Q: What surface of its target, a universal stress protein from the Terrabacteria group, does this minibinder cover?

The target sequence is: MYKNILIAIPIGERGNDIFEAGLKLAKQNNARITLCHILSLQYIAPTYVNASVYMPQSVLYVNDRAEMEKLLNNYKKKASDAGINHIETVITASSTPSLAITEVVAPGYSCDLIVCGCSEKKGLMKFLGSTAAEITKSAHCDVWVVKNKNE

The starting binder is: DKLKKLLKKVAKEIIKYVSPKEAKEVLVDLKAIDIESDKGADKKIIKRLFKLLAKNIRELIKKLSKDGKISKEQREKLKELAKEVVKFVKEN

The two are predicted to dock like this:
């Protein structure tokens, strides 16, 4: 059914549930895995305006790239131990993680399913505007949103 | 190289007409491409990052036009910049 499954790993402990769901499906389909994380970049407004300021010092990672690389490599090892050897890891940066997933990574690796988390935590942040909603809206392939176990 | 020159040109042209704060998404996408290029990212990823850049330039143009913040002449110059980005992707 699916041949290349994109598993979008967020920061934090939720990544394990998303990974395990995508891994199980990949095993059932004998599918390849594209394991990705999108580093969020933030623009910090400079005190003066010129081309050199905006490139090196005005944009900073929100997430630690090295930490996320270690995390994805651990998941890759986990998949290999479970018999999935066709797995690639992708870390890239974007101002818009949902579009990076739907317009850059999924099409770039010819993924036919996106497995992503619900960005929802307990509380009142249960409506729209979430990364998952944006992924579903803009994806060019099927999307599976993995819900929190605590809900 | 040609990629770095294009990134600098896009940034320079954009900030002629809008504050860096208003161009935030474009400037962040320029930095993302710079970073991924330096790390040796796959060409298919770089090409798609440029495609996303062009899309975000066009969205910026729409917002600025709707708000009346740029002239018709400025809008056309920014549209040509977006076309230049797309042309670079096709040629490289």
């Amino acid at each position: 059914m699916y041949k290349n499954i994109l598993i979008a790993i967020p920061i934090g402990e939720r990544g394990n549930d998303i990974f395990e769901a995508g891994l199980k499906l990949a095993k059932q389909n004998n599918a390849r895995i594209t394991l990705c994380h999108i580093l969020s970049l933030q623009y910090i407004a400079p005190t003066y305006v010129n081309a050199s300021v905006y490139m090196p010092q005005s944009v900073l990672y929100v997430n630690d790239r090295a930490e996320m690389e270690k995390l994805l490599n651990n998941y890759k090892k986990k998949a290999s131990d479970a018999g999935i050897n066709h797995i690639e890891t992708v870390i890239t940066a974007s101002s818009t993680p949902s579009l990076a997933i739907t317009e850059v990574v999924a099409p770039g690796y010819s993924c036919d399913l996106i497995v992503c988390g619900c960005s929802e935590k307990k509380g009142l942040m249960k409506f729209l505007g979430s990364t998952a909603a944006e992924i579903t809206k803009s994806a060019h392939c099927d999307v599976w949103v993995v819900k929190n176990k605590n809900e | 190289d040609k990629l770095k020159k294009l990134l600098k040109k896009v940034a320079k042209e954009i900030i002629k007409y809008v504050s860096p704060k208003e161009a935030k998404e474009v400037l962040v996408d320029l930095k993302a491409i710079d970073i991924e290029s330096d790390k040796g990212a796959d060409k298919k990823i770089i090409k798609r990052l440029f495609k996303l850049l062009a899309k975000n330039i066009r969205e910026l143009i729409k917002k600025l036009s709707k708000d009346g913040k740029i002239s018709k002449e400025q809008r056309e110059k920014l549209k040509e910049l977006a076309k230049e980005v797309v042309k670079f992707v096709k040629e490289n």

A: Binder helix 2 lies across the target's strands, from Tyr43 to Tyr61 and Ala93. Helix 3 covers a largely hydrophobic helical patch around the target's Val104 and Tyr109, while helix 1 meets the target loop carrying Tyr54. Every structure and binding outcome here comes from computation, not measurement.

Q: The first mutant changes binder Ile35 to Val and Leu52 to Met. Ile35 rests on the target's Tyr61, and Leu52 on its Leu99 and Val104. What happens?

A: The pair is predicted to weaken binding greatly. No reliable bound arrangement emerges, so contacts cannot show which mutation is responsible. The starting design remains the incumbent, the best so far and the basis for the next mutant.

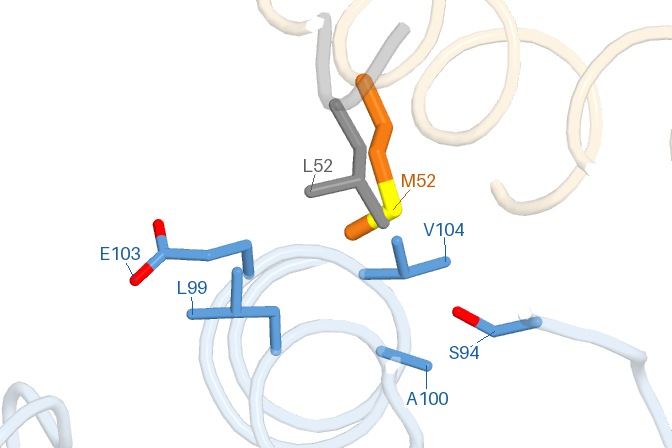
Leu52 to Met is shown near target Leu99 and Val104, with the old side chain gray, the new one orange and target residues blue. Throughout, dashed lines are the polar contacts of just the one model drawn; some don't hold up in repeat predictions, and the text doesn't count them.

Q: What about Leu30 to Arg with Arg48 to Trp? Leu30 grazes target Tyr54 and Met55, while Arg48 hydrogen-bonds to the backbone of target Glu103 and lies against Val104 and Pro107.

A: This mutant is predicted to bind far worse, and its placement is uncertain. Tryptophan may be a poor substitute for a flexible polar side chain, though the added charge at position 30 could also matter.

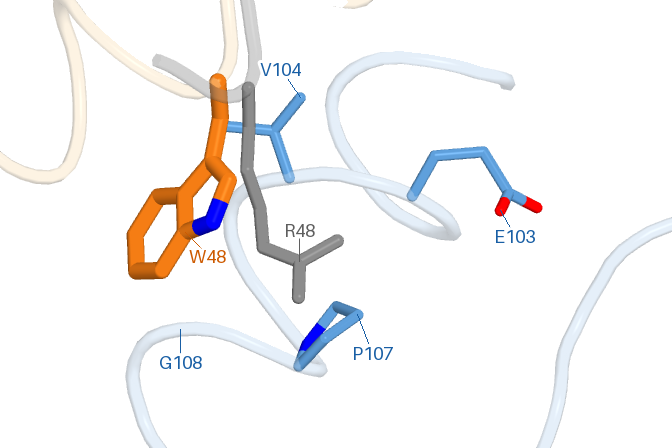
Arg48 to Trp is shown beside target Glu103, Val104 and Pro107.

Q: And Leu27 to Phe with Asp42 to Tyr? Leu27 contacts target Tyr43, and Asp42, in a binder loop, just reaches target Tyr109.

A: Together they are predicted to diminish binding. Both add aromatic bulk that may be hard to accommodate, but without a dependable model of the complex, that is conjecture.

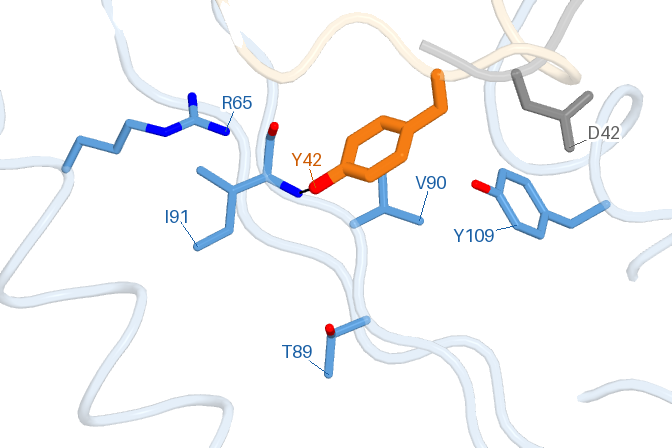
Asp42 to Tyr appears with target Arg65, Val90 and Tyr109.

Q: Suppose the mutations are Asp42 to Met and Arg48 to Leu, at those same sites by target Tyr109 and Glu103?

A: That is predicted to weaken binding sharply, leaving no trustworthy pose. Leucine's side chain cannot make arginine's hydrogen bond, which may contribute.

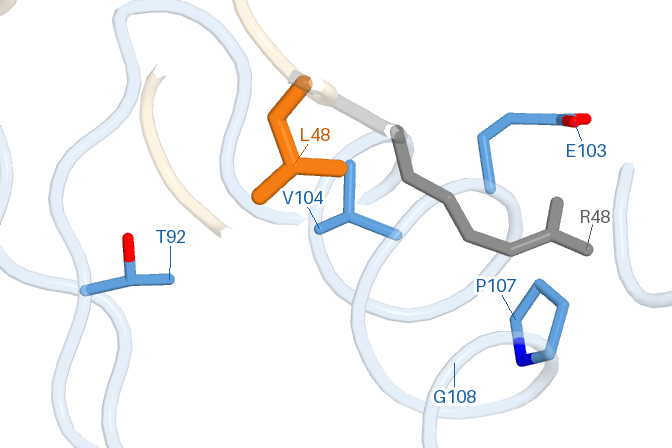
Arg48 to Leu is overlaid on the earlier design's pose, near target Glu103 and Val104.

Q: Helix 2 has Glu25 brushing target Ser95, and Lys39 against the similarly charged target Arg65. How do Glu25 to Asn and Lys39 to Arg fare?

A: They are predicted to boost binding, and this mutant becomes the incumbent. Asn25 settles against Ser95 with a backbone hydrogen bond, although binder Lys31 loses target Met55. Arg39 still puts positive charge beside Arg65, so the closer fit at Ser95 seems the likelier explanation, but neither mutation is tested alone.

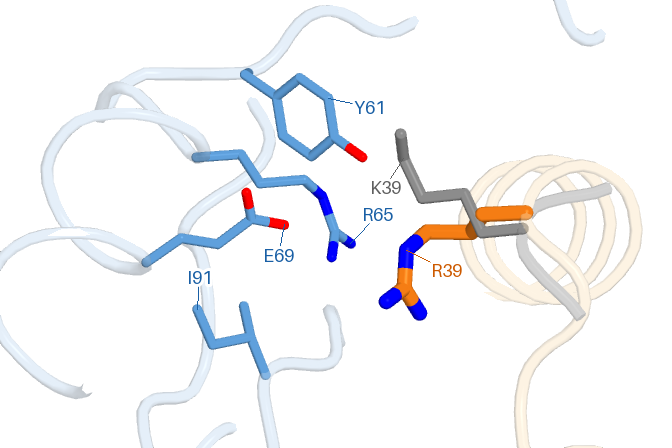
Lys39 to Arg is shown with target Tyr61, Arg65 and Glu69.

Q: Next come Leu30 to Val and Arg48 to Asn. Leu30 now lacks a consistent partner, while Arg48 still meets target Glu103, Val104 and Pro107. What is the result?

A: The mutant is predicted to bind better, and both mutations carry forward. Val30 engages target Tyr54 and Met55. Asn48 sits against target Val104 and hydrogen-bonds to its backbone. A short amide may suit that exposed backbone, though the new loop contacts could contribute too.

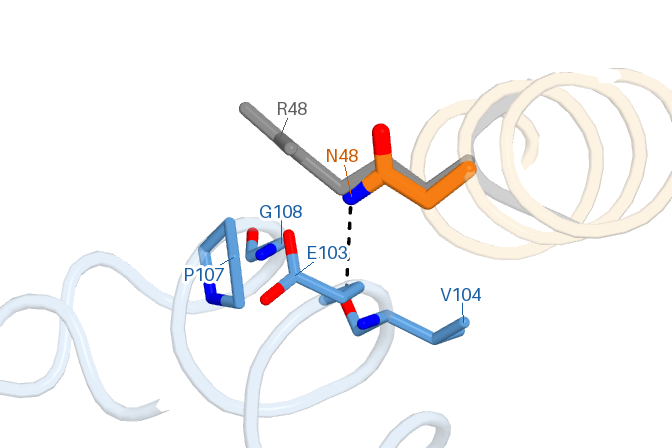
Arg48 to Asn appears beside target Glu103, Val104 and Gly108.

Q: In helix 3, Ile45 covers target Val104 and Tyr109, and Leu52 covers target Leu99 and Val104. What follows from Ile45 to Tyr and Leu52 to Ser?

A: The combination is predicted to diminish binding severely. The binder cannot be placed with confidence. Plausibly, tyrosine crowds the hydrophobic patch, or small, polar serine leaves part of it uncovered.

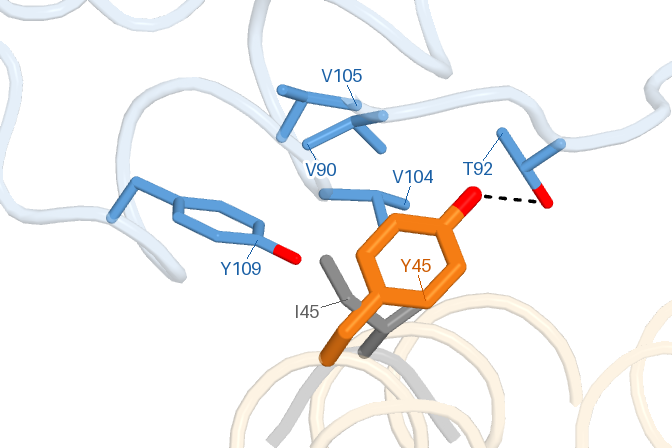
Ile45 to Tyr is shown among target Val104, Val105 and Tyr109.

Q: How about Lys21 to Ile with Asn48 to Trp? Lys21 is a loop residue with no stable contact, and Asn48 has its bond to target Val104.

A: This one is predicted to bind much worse. Ile21 reaches target Tyr43, Trp48 lies on target Val104, Pro107 and Gly108, and binder Lys55 gains a salt bridge to target Glu103. However, the hydrogen bonds from binder positions 25 and 48 disappear, and the added contacts may not compensate.

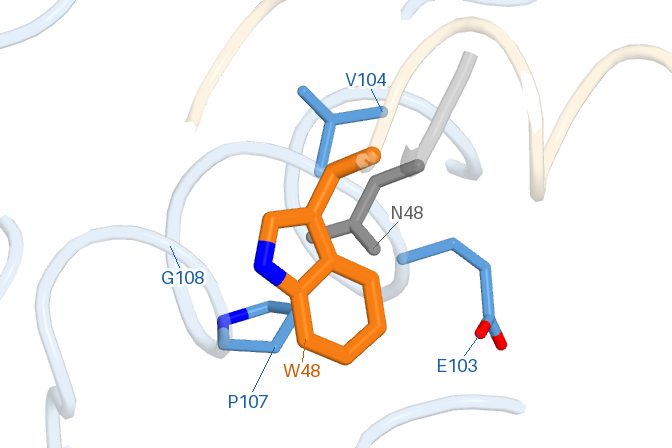
Asn48 to Trp is drawn with target Val104, Pro107 and Gly108.

Q: The incumbent's Lys24 and Leu27 both lean on target Tyr43. What do Lys24 to Tyr and Leu27 to Tyr do?

A: They are predicted to weaken binding substantially. Tyr24 keeps that contact and hydrogen-bonds to the backbone of target Leu41 and Tyr43. Tyr27, however, leaves Tyr43 and only skims target Pro56, which binder Lys31 no longer touches. Together with the earlier phenylalanine mutant, this suggests that rings fit poorly at position 27.

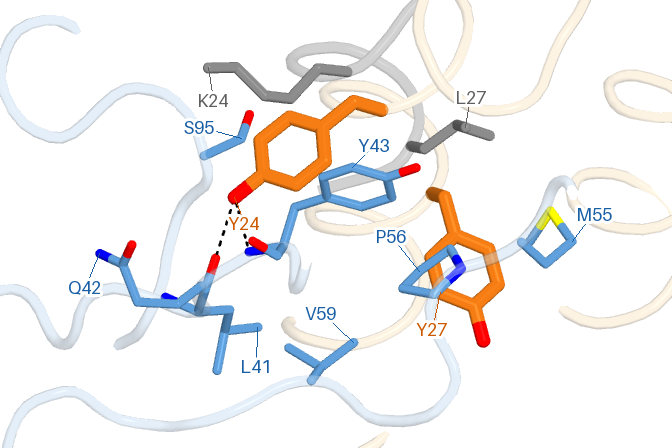
Lys24 to Tyr and Leu27 to Tyr appear with target Leu41, Tyr43 and Pro56.

Q: What of Leu7 to Phe and Ile45 to Met? Leu7, in helix 1, has no lasting contact in the incumbent, and Ile45 sits on target Val104 and Tyr109.

A: The mutant is predicted to bind worse. Phe7 finds no steady partner either, while Met45 trades Tyr109 for target Thr92. The binder shifts, gaining contacts with target Leu60, Ser94 and Pro107 but losing its own Asn25's hydrogen bond and its Lys31 and Ile35 contacts with target Pro56 and Tyr61. Branched isoleucine may hold the helices in register better.

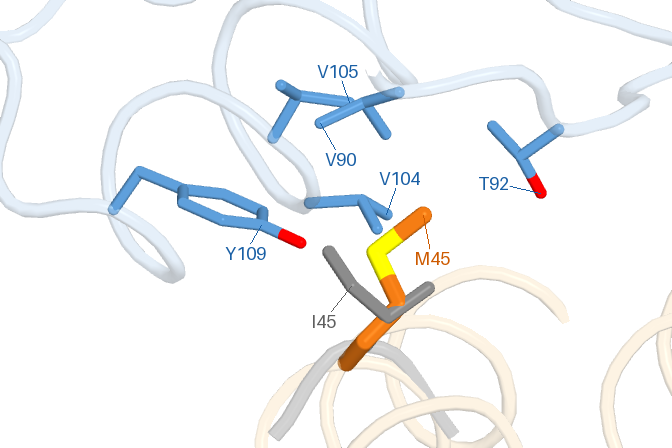
Ile45 to Met is shown near target Thr92, Val104 and Tyr109.

Q: And Lys24 to Glu with Ala32 to Asp, where Lys24 touches target Tyr43 and Ala32 touches target Ala93?

A: These are predicted to diminish binding greatly, and no convincing complex results. Pressing a carboxylate against Ala93, where a methyl group fits, is probably costly, although the charge reversal at position 24 may share the blame.

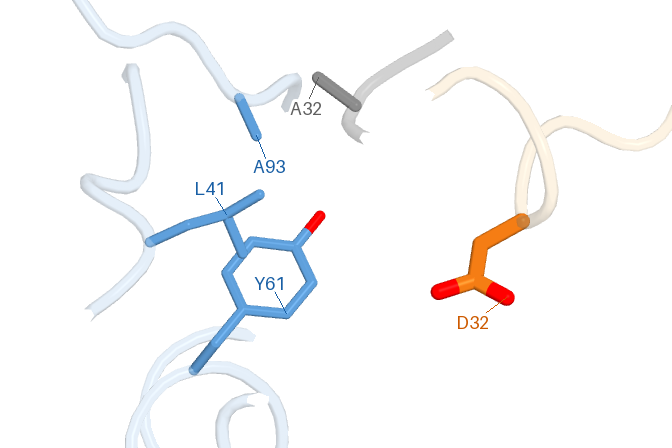
Ala32 to Asp is superimposed on the earlier design's pose, by target Leu41, Tyr61 and Ala93.

Q: Binder Val28 nestles among target Leu41, Tyr43 and Ser95, and Ile35 meets target Tyr61. What happens with Val28 to Ile and Ile35 to Val?

A: The pair is predicted to strengthen binding, giving a new incumbent. Ile28 keeps its partners and adds target Gln42 and Val59, while Val35 retains Tyr61. Binder Ile15 and Leu27 also gain target Tyr54. Isoleucine's extra carbon probably fills space over the strands. Val35's acceptability here also casts suspicion on Met52 in the first mutant.

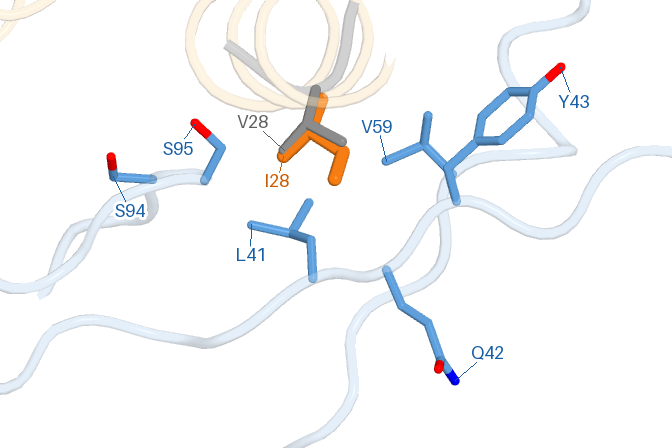
Val28 to Ile is drawn among target Leu41, Gln42, Tyr43 and Val59.

Q: How do Lys24 to Arg and Leu49 to Met compare? The old residues contact target Tyr43 and Val104, respectively.

A: They are predicted to weaken binding. Both replacements keep those partners, while binder Ile15 loses target Tyr54. The contacts at the mutated sites do not explain the decline.

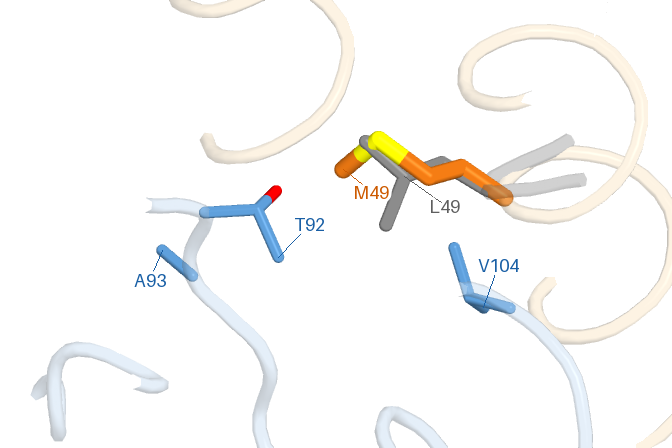
Leu49 to Met appears beside target Thr92, Ala93 and Val104.

Q: What about Arg39 to Glu and Leu49 to Glu, with Arg39 beside target Arg65 and Leu49 on target Val104?

A: That mutant is predicted to bind far worse. Glu39 forms a salt bridge with Arg65, but binder Glu36 loses its own, instead hydrogen-bonding to target Thr92 and Ala93. Glu49 also bonds to Thr92 and still touches Val104, while binder Ile15 and Leu27 lose target Tyr54. One salt bridge merely replaces another, and charge against Val104 is probably unfavorable.

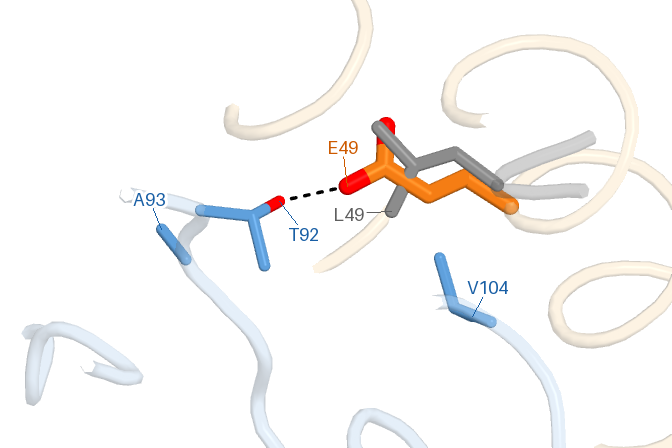
Leu49 to Glu is shown with target Thr92, Ala93 and Val104.

Q: And Lys8 to Ile with Lys44 to Phe? Lys8 has no regular partner, while Lys44 lies along target Gly108 and Tyr109.

A: The change is predicted to diminish binding. Phe44 keeps the same neighbors, Ile8 only grazes target Ala51 and Tyr54, and binder Ile15 gains target Tyr48. Binder Val35 loses target Tyr61, which may outweigh those additions.

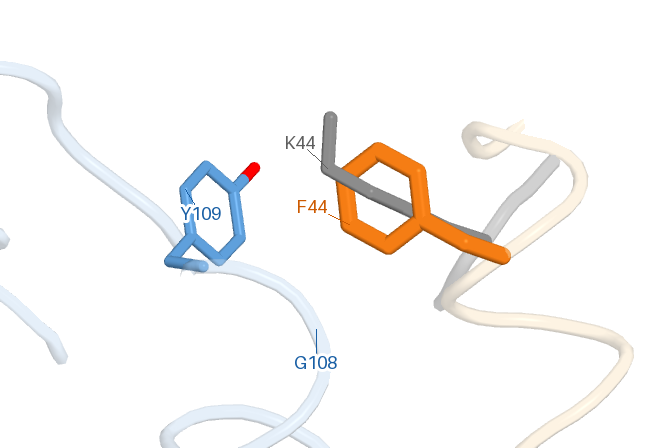
Lys44 to Phe is drawn beside target Gly108 and Tyr109.

Q: Which design is best overall?

A: It is the incumbent carrying Glu25 to Asn, Val28 to Ile, Leu30 to Val, Ile35 to Val, Lys39 to Arg and Arg48 to Asn, which is predicted to bind far better than the start.

Its sequence is: DKLKKLLKKVAKEIIKYVSPKEAKNVLIDVKAIDVESDRGADKKIIKNLFKLLAKNIRELIKKLSKDGKISKEQREKLKELAKEVVKFVKEN

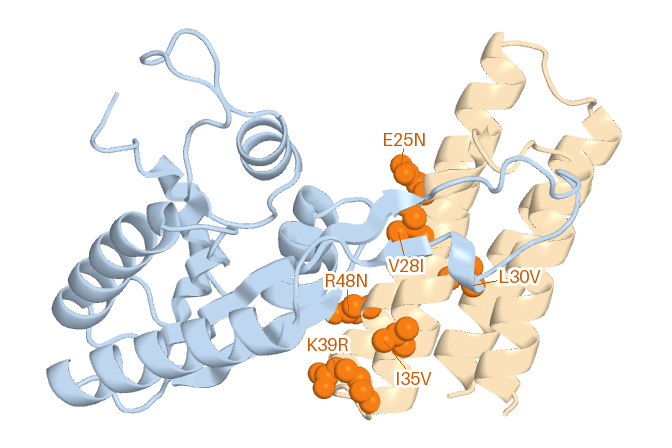
The whole final complex shows the target in pale blue and the binder in pale orange, with side chains that differ from the start as orange spheres.

Q: What does this target want from a binder?

A: The predictions favor closely fitting aliphatic side chains bordered by polar contacts. On binder helix 2, that means Ile28 against target Leu41, Tyr43 and Val59, small Ala32 against Ala93, and Val35 against Tyr61. Binder Asn25 and Asp29 hydrogen-bond to target Ser95, Lys31 bonds to the target backbone at Pro56 and Val59, and Glu36 pairs with target Arg65.

On helix 3, they favor Ile45, Leu49 and Leu52 around target Val104, with Asn48 bonding to its backbone.

Because the mutations come in pairs, individual verdicts are inferences. Still, the predictions argue against aromatic rings at binder position 27, large nonpolar residues at 48, acids at 32 or 49, and replacing the branched residues at 45, 49 and 52, even with methionine.